Designing a nanobody against UPF0235 protein KDB31_10990

The target is the UPF0235 protein KDB31_10990 from Acidimicrobiales, or possibly one domain of it. The site is a patch of beta strands with their adjoining loops.

Target sequence: MSEAVWAQQTDRGWVLRIRVQPSAGRSKVVGEHGGALKVRVAAPANEGKANAELVRFLAKTLGVSRGSVELVSGERSRDKAVAVQCDADAIQGLASDLRGR

Starting nanobody: QVQLQESGGGLVQAGGSLRLSCAASGNIFSNAIMGWYRQAPGKEREFVAGINIFSTDYADSVKGRFTISRDNAKNTVYLQMNSLKPEDTAVYYCAAKLFFRKKLYWGQGTQVTVSS

Predicted structure:
Amino acid sequence: MSEAVWAQQTDRGWVLRIRVQPSAGRSKVVGEHGGALKVRVAAPANEGKANAELVRFLAKTLGVSRGSVELVSGERSRDKAVAVQCDADAIQGLASDLRGR
Amino acid sequence: QVQLQESGGGLVQAGGSLRLSCAASGNIFSNAIMGWYRQAPGKEREFVAGINIFSTDYADSVKGRFTISRDNAKNTVYLQMNSLKPEDTAVYYCAAKLFFRKKLYWGQGTQVTVSS
């Protein structure tokens, strides 16, 4: 795969297609689901807490500040679009790890 | 700075169709959520439909009747409105929300009137 189907580059960074799975365990990237990056989120199904944890977790995972991560759609849905200001190496590294599994 | 120009409004009978267009200045679609809002007389402006690079979203009142789409080459967003009802009568506004900015940019609006 030449590019991750869940990530589209923009001139300001990236937009990610995310499928969220609420969990009592810790947050982690768990794979791909229907053209989306599937992310287990350590928060109750309560949308405000789950959205905040998703933003925190993606910022940590991609090595950027929380201000570089914005939920852009799907506030009350498991299917979300998230804008991130990160370099391509962060996206490519995550995509390569998922494909190497 | 961002300029949005709507077109395609008019008078139509109930059950009819209209297609609205919104031409945007510059090449902003990769960095924005584009959408349509509407405002009927005496009411607050309400969300109708939105589109980003991965997905579309609709207000419940228009699902199955309205379709939002975009043409990136023309930098234009469309709203296909089918099975129109008198309750759809409103000024329709194109809007853009640029990522990492709080301000919404608005077009001038186009009147849609659906007669019984």

Residues are numbered sequentially along each chain, not by an antibody scheme. Every structure and effect here comes from computational prediction, with nothing measured. Each mutant is built on the best design so far, the incumbent, and all mutations are in the binder.

1. I33V+R101E. In the starting design, I33 in CDR1 rests against target V72, while R101 in CDR3 has no steady partner. In predicted binding, the advantage goes to the mutant, which becomes the incumbent. V33 only grazes V72, but E101 forms a salt bridge with target R12. Binder N31 and F99 also gain hydrogen bonds to R12, and L98 packs against it. Removing a positive charge near that arginine plausibly lets the loops settle together, though the two mutations are not tested apart.

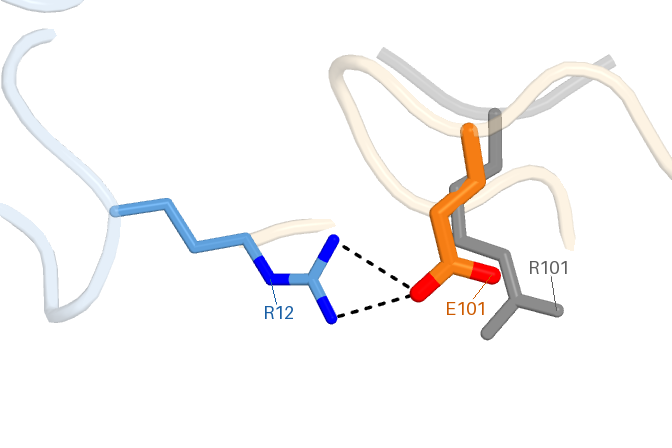
R101E beside target R12, with the old side chain in gray, the new one in orange and the target residue in blue. In every panel, a dashed line is a polar contact in that particular model; the description keeps to bonds found in a majority of the models.

2. I53N+F100D. I53 in CDR2 touches target Q8 and V15. F100 in CDR3 lies across target S68, V69, E70, A83, V84 and Q85, with a backbone hydrogen bond to E70. With these mutations installed, the nanobody is expected to be a far inferior binder. No reliable binding pose emerges. Two hydrophobic contacts have turned polar, and the aspartate would sit near acidic E70, either of which could be costly.

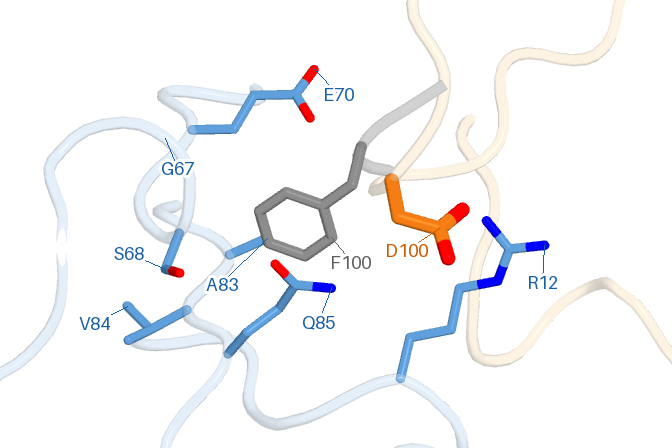
F100D laid onto the incumbent's pose, among target residues including S68, E70, A83 and Q85.

3. N52R+F99Y. N52 hydrogen-bonds to target S73, and F99 covers target V15, V72 and A83 while its backbone bonds to R12. This mutant likely ranks far below the incumbent as a binder. It cannot be placed on the target with confidence, so contacts offer no explanation. The long arginine may not fit, or the tyrosine hydroxyl may be unwelcome on a nonpolar patch.

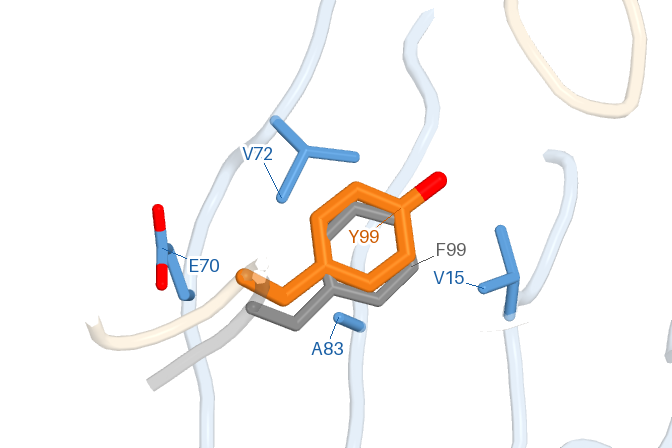
F99Y with target V15, E70, V72 and A83.

4. I53T+F100K. These replace the isoleucine on target Q8 and V15 and the ring spanning target S68 to E70 and A83 to Q85. The pair is predicted to weaken binding greatly, and the pose is left uncertain. Lysine might seem a match for E70, but a flexible, charged chain is probably a poor substitute for a broad ring. Threonine also offers less hydrophobic surface than isoleucine.

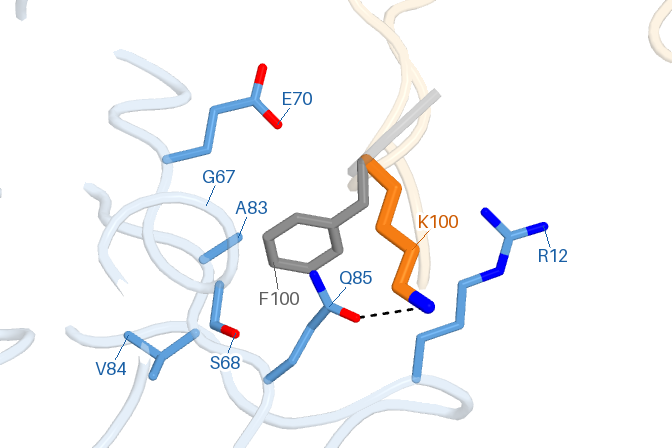
F100K with target residues including S68, E70, A83 and Q85.

5. F54N+S55G. In CDR2, F54 sits on target V15, L16 and R17, and S55 hydrogen-bonds to target S73. The result is likely a looser binder than the incumbent. N54 only brushes target R17 and A81, G55 makes no lasting contact, and binder N52 loses its own bond to S73. The loop seems to suffer from giving up packing and hydrogen bonds together, and glycine may make it floppier too.

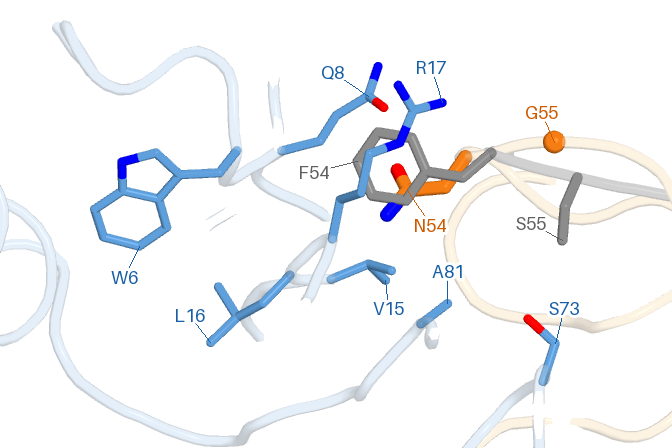
F54N+S55G with target residues including V15, L16, R17, S73 and A81.

6. N31E+F99Y. N31 hydrogen-bonds to target T10 and the R12 backbone and leans on R12, while F99 covers target V15, V72 and A83. For this binder, the pair is predicted to hinder binding. E31 ends up against target D11, where like charges presumably repel. Y99 keeps V15 and V72 but loses A83 and the backbone bond to R12, and binder L98 comes off R12. A pose survives with tyrosine here, which suggests that N52R contributes to the larger drop in mutant 3.

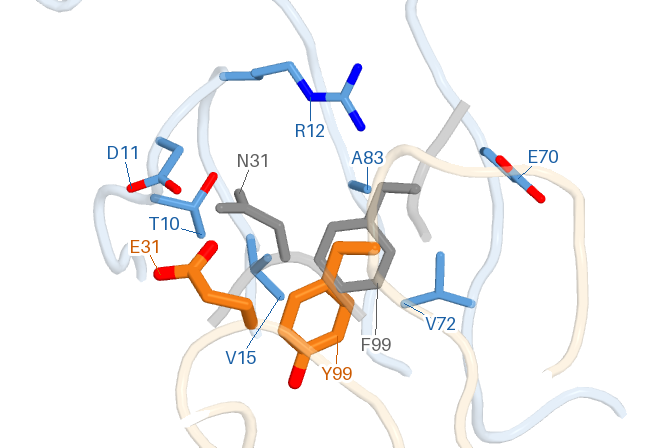
N31E+F99Y with target residues including T10, D11, R12, V15, V72 and A83.

7. I53L+E101R. I53 contacts target Q8 and V15, and E101 holds the salt bridge to target R12. In modelled binding, the advantage stays with the incumbent. L53 keeps the same partners, but R101 puts a positive charge near R12, and the contacts that binder N31, L98 and F99 gained in mutant 1 disappear. Since V33 is still present, this supports the idea that position 101 is behind those gains, although leucine may carry its own cost.

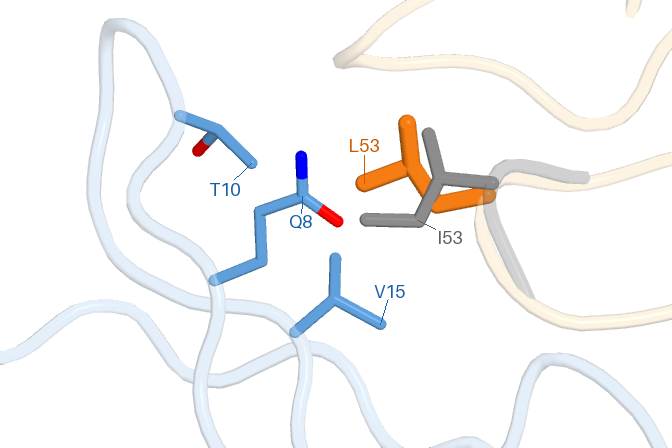
I53L with target Q8, T10 and V15.

8. S55V+F100P. S55 bonds to target S73, and F100 provides both broad packing and a backbone bond to target E70. With these installed, expect a much poorer binder. There is no dependable pose to inspect. Proline lacks both the aromatic ring and a backbone NH and may bend CDR3, while valine has no hydroxyl to offer S73.

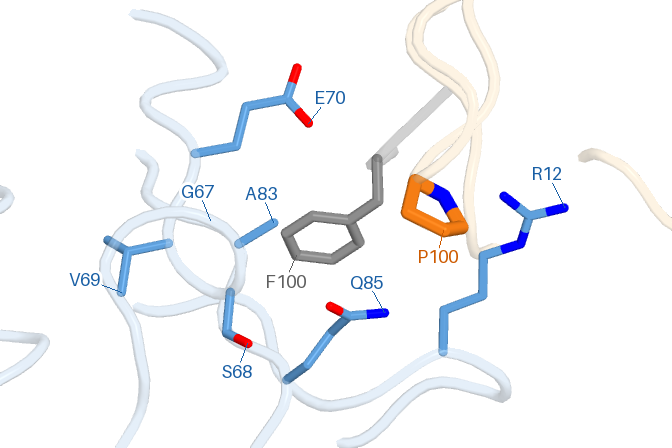
F100P laid onto the incumbent's pose, near target residues including S68, V69, E70 and A83.

9. N31I+L98F. Both original residues touch target R12, and N31 also hydrogen-bonds to its backbone and to target T10. As a binder, this mutant likely falls well below the incumbent. Its placement on the target is unresolved. Isoleucine cannot make side-chain hydrogen bonds, and two bulkier groups may crowd this polar loop.

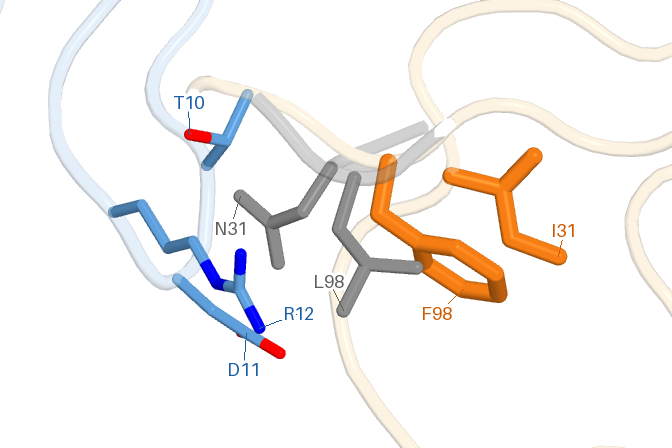
N31I+L98F with target T10, D11 and R12.

10. N31S+N52I. N31 bonds to target T10 and R12, and N52 to target S73. The pair is predicted to strengthen binding, so both mutations join V33 and E101 in the incumbent. S31 bonds to the backbone of target D11 and still leans on R12, while I52 lightly touches target S73 and A81. The small serine may fit the loop more comfortably, but hydrogen bonds are lost too, and the contacts do not clearly explain the gain.

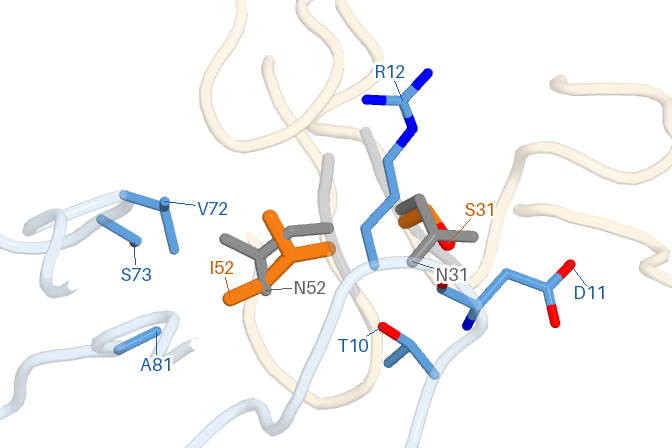
N31S+N52I with target T10, D11, R12, V72, S73 and A81.

11. S31E+F54L. S31 engages the target D11 backbone and R12, and F54 now lies on target V15, R17 and A81. The outcome is likely a far looser binder than the incumbent. E31 presses against D11 and binder L98 loses R12, just as in mutant 6. L54 scarcely reaches R17, although I52 picks up target V72. Charge repulsion and thinner packing probably add up.

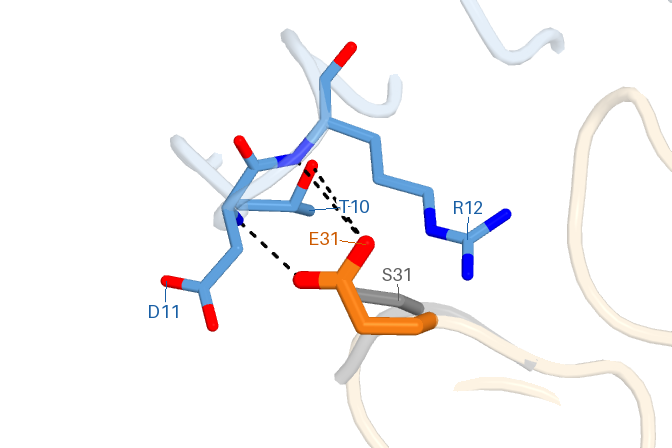
S31E with target T10, D11 and R12.

12. S31K+F54E. Again the mutations replace the serine at target D11 and R12 and the ring on target V15, R17 and A81. This combination is computed to hinder binding. Yet the charges are complementary: K31 lies against D11 and R12, and E54 forms a salt bridge with R17. Binder N27 and S30 gain hydrogen bonds to D11, and F99 picks up target T10 as S30 leaves it. The new polar contacts apparently do not repay the loss of the ring's packing and the serine's bond.

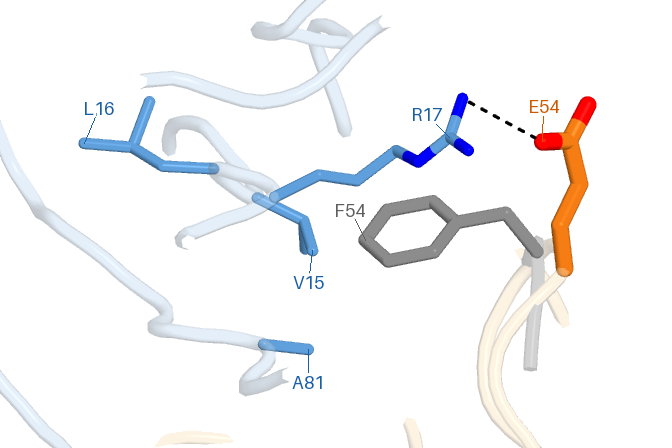
F54E with target V15, L16, R17 and A81.

13. F54L+E101A. F54 covers target V15, R17 and A81, and E101 pairs with target R12. Head to head, predicted binding favors the incumbent. L54 retains V15 and R17 but not A81, A101 hardly touches R12, and binder S30 slips off target T10. The other R12 contacts survive, so the salt bridge may have value in itself, though the smaller side chain at 54 could also account for the drop.

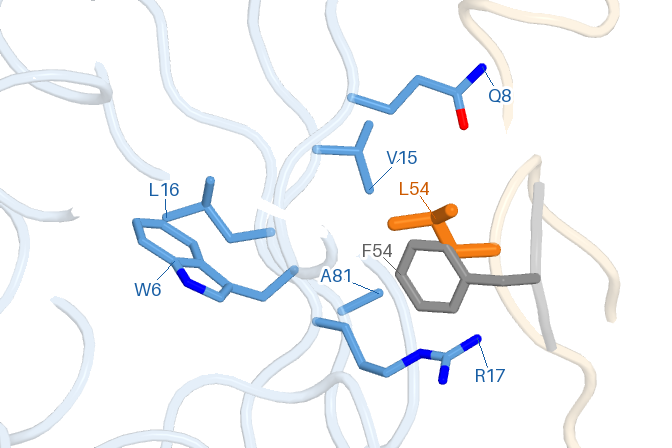
F54L with target residues including V15, L16, R17 and A81.

14. L98N+F99H. L98 rests on target R12, and F99 bonds to R12 through its backbone while covering target V15, V72 and A83. With this pair in place, the nanobody is expected to bind far less well. The prediction yields no trustworthy pose. Both replacements are more polar, and probably a poor match for the nonpolar patch and the arginine's aliphatic stem.

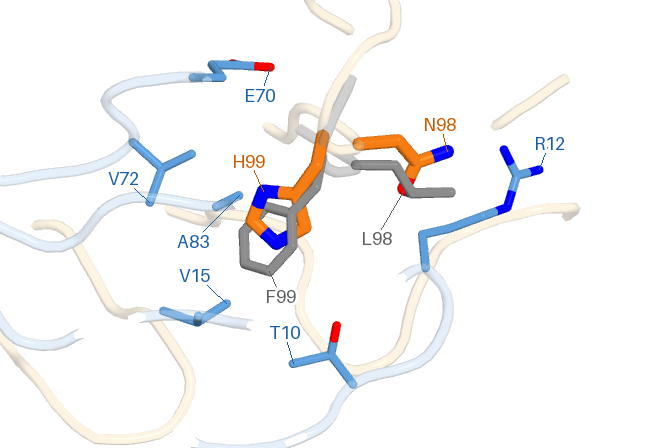
L98N+F99H with target residues including R12, V15, V72 and A83.

15. S31N+I53L. S31 contacts target D11 and R12, and I53 contacts target Q8 and V15. The mutant likely ranks below the incumbent as a binder. N31 recovers its bonds to target T10 and the R12 backbone, and L53 keeps both partners, so the contacts show no obvious cause. Serine may suit position 31 better, or isoleucine's branching may matter at 53, which would also fit mutant 7.

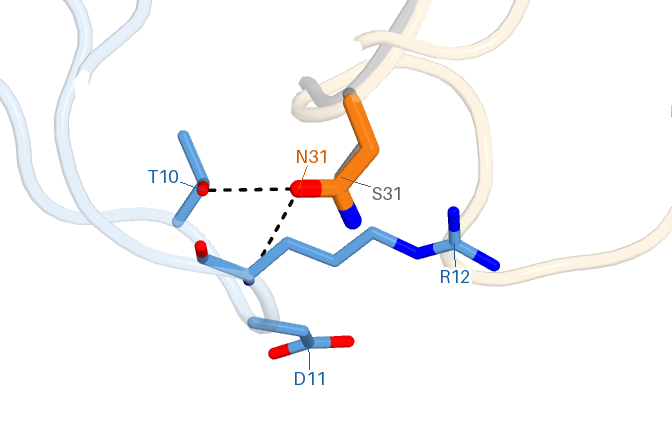
S31N with target T10, D11 and R12.

16. F54D+K97L. F54 sits on target V15, R17 and A81, and K97 in CDR3 forms a salt bridge with target E70. The pair is predicted to weaken binding sharply. D54 only skims R17 and L97 has no stable partner. Binder I52 gains target V72 and S55 bonds to R17, but that seems too little to replace both a ring and a salt bridge.

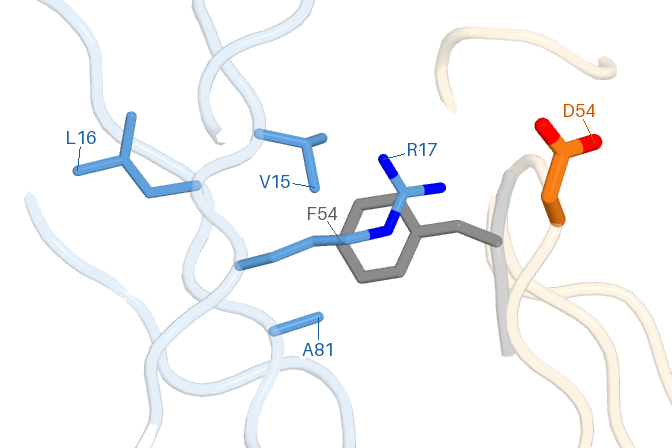
F54D with target V15, L16, R17 and A81.

17. F29L+S30N. In CDR1, F29 has no consistent target contact, and S30 rests on target T10. The result is likely a tighter binder than the incumbent, and both mutations are kept. L29 also has no steady partner, and N30 just brushes target T10 and V15. The contacts do not explain this gain, and a subtle change in CDR1 shape is only a guess.

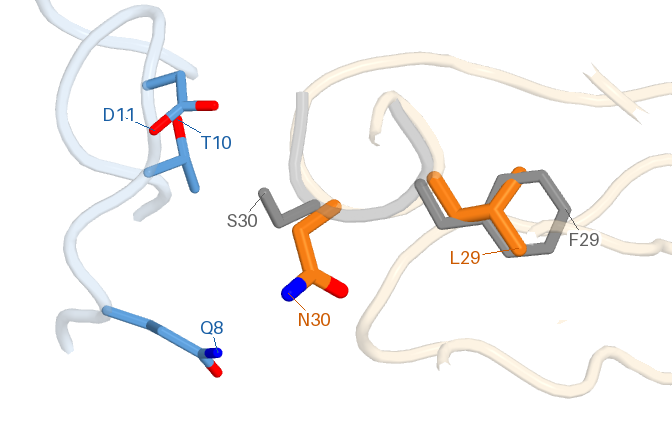
F29L+S30N with target Q8, T10 and D11.

The best design overall is mutant 17, which carries F29L+S30N+N31S+I33V+N52I+R101E. Its predicted binding is far better than that of the start, and its modelled interface is moderately confident.

Final sequence: QVQLQESGGGLVQAGGSLRLSCAASGNILNSAVMGWYRQAPGKEREFVAGIIIFSTDYADSVKGRFTISRDNAKNTVYLQMNSLKPEDTAVYYCAAKLFFEKKLYWGQGTQVTVSS

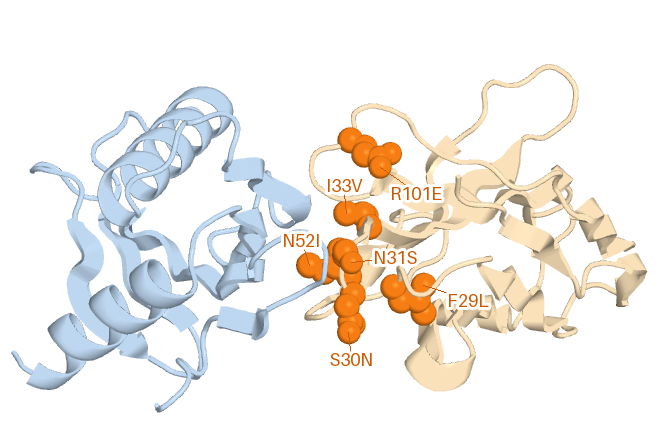
The whole final complex, with the target in pale blue, the binder in pale orange and the side chains that differ from the start as orange spheres.

For this target, the predictions favor a hydrophobic core on the strands. Binder F99 covers target V15, V72 and A83, and F100 spans S68 to E70 and A83 to Q85, with both adding backbone hydrogen bonds. From CDR2, I53 takes target Q8 and V15, and F54 takes V15, R17 and A81, with isoleucine accepted next door at 52.

Around that core, they favor matched charges and small polar groups: binder E101 opposite target R12 with L98 alongside, K97 opposite target E70, S55 bonded to target S73, and a serine at 31 against the target's T10 to R12 loop.

They disfavor arginine at binder position 101, glutamate at 31 beside target D11, proline at 100, and polar or charged replacements in the core, even when a salt bridge results. Mutants with conservative swaps such as I53L, F54L and F99Y also rank lower. Since every mutation is tested as part of a pair, each single-position preference remains an inference.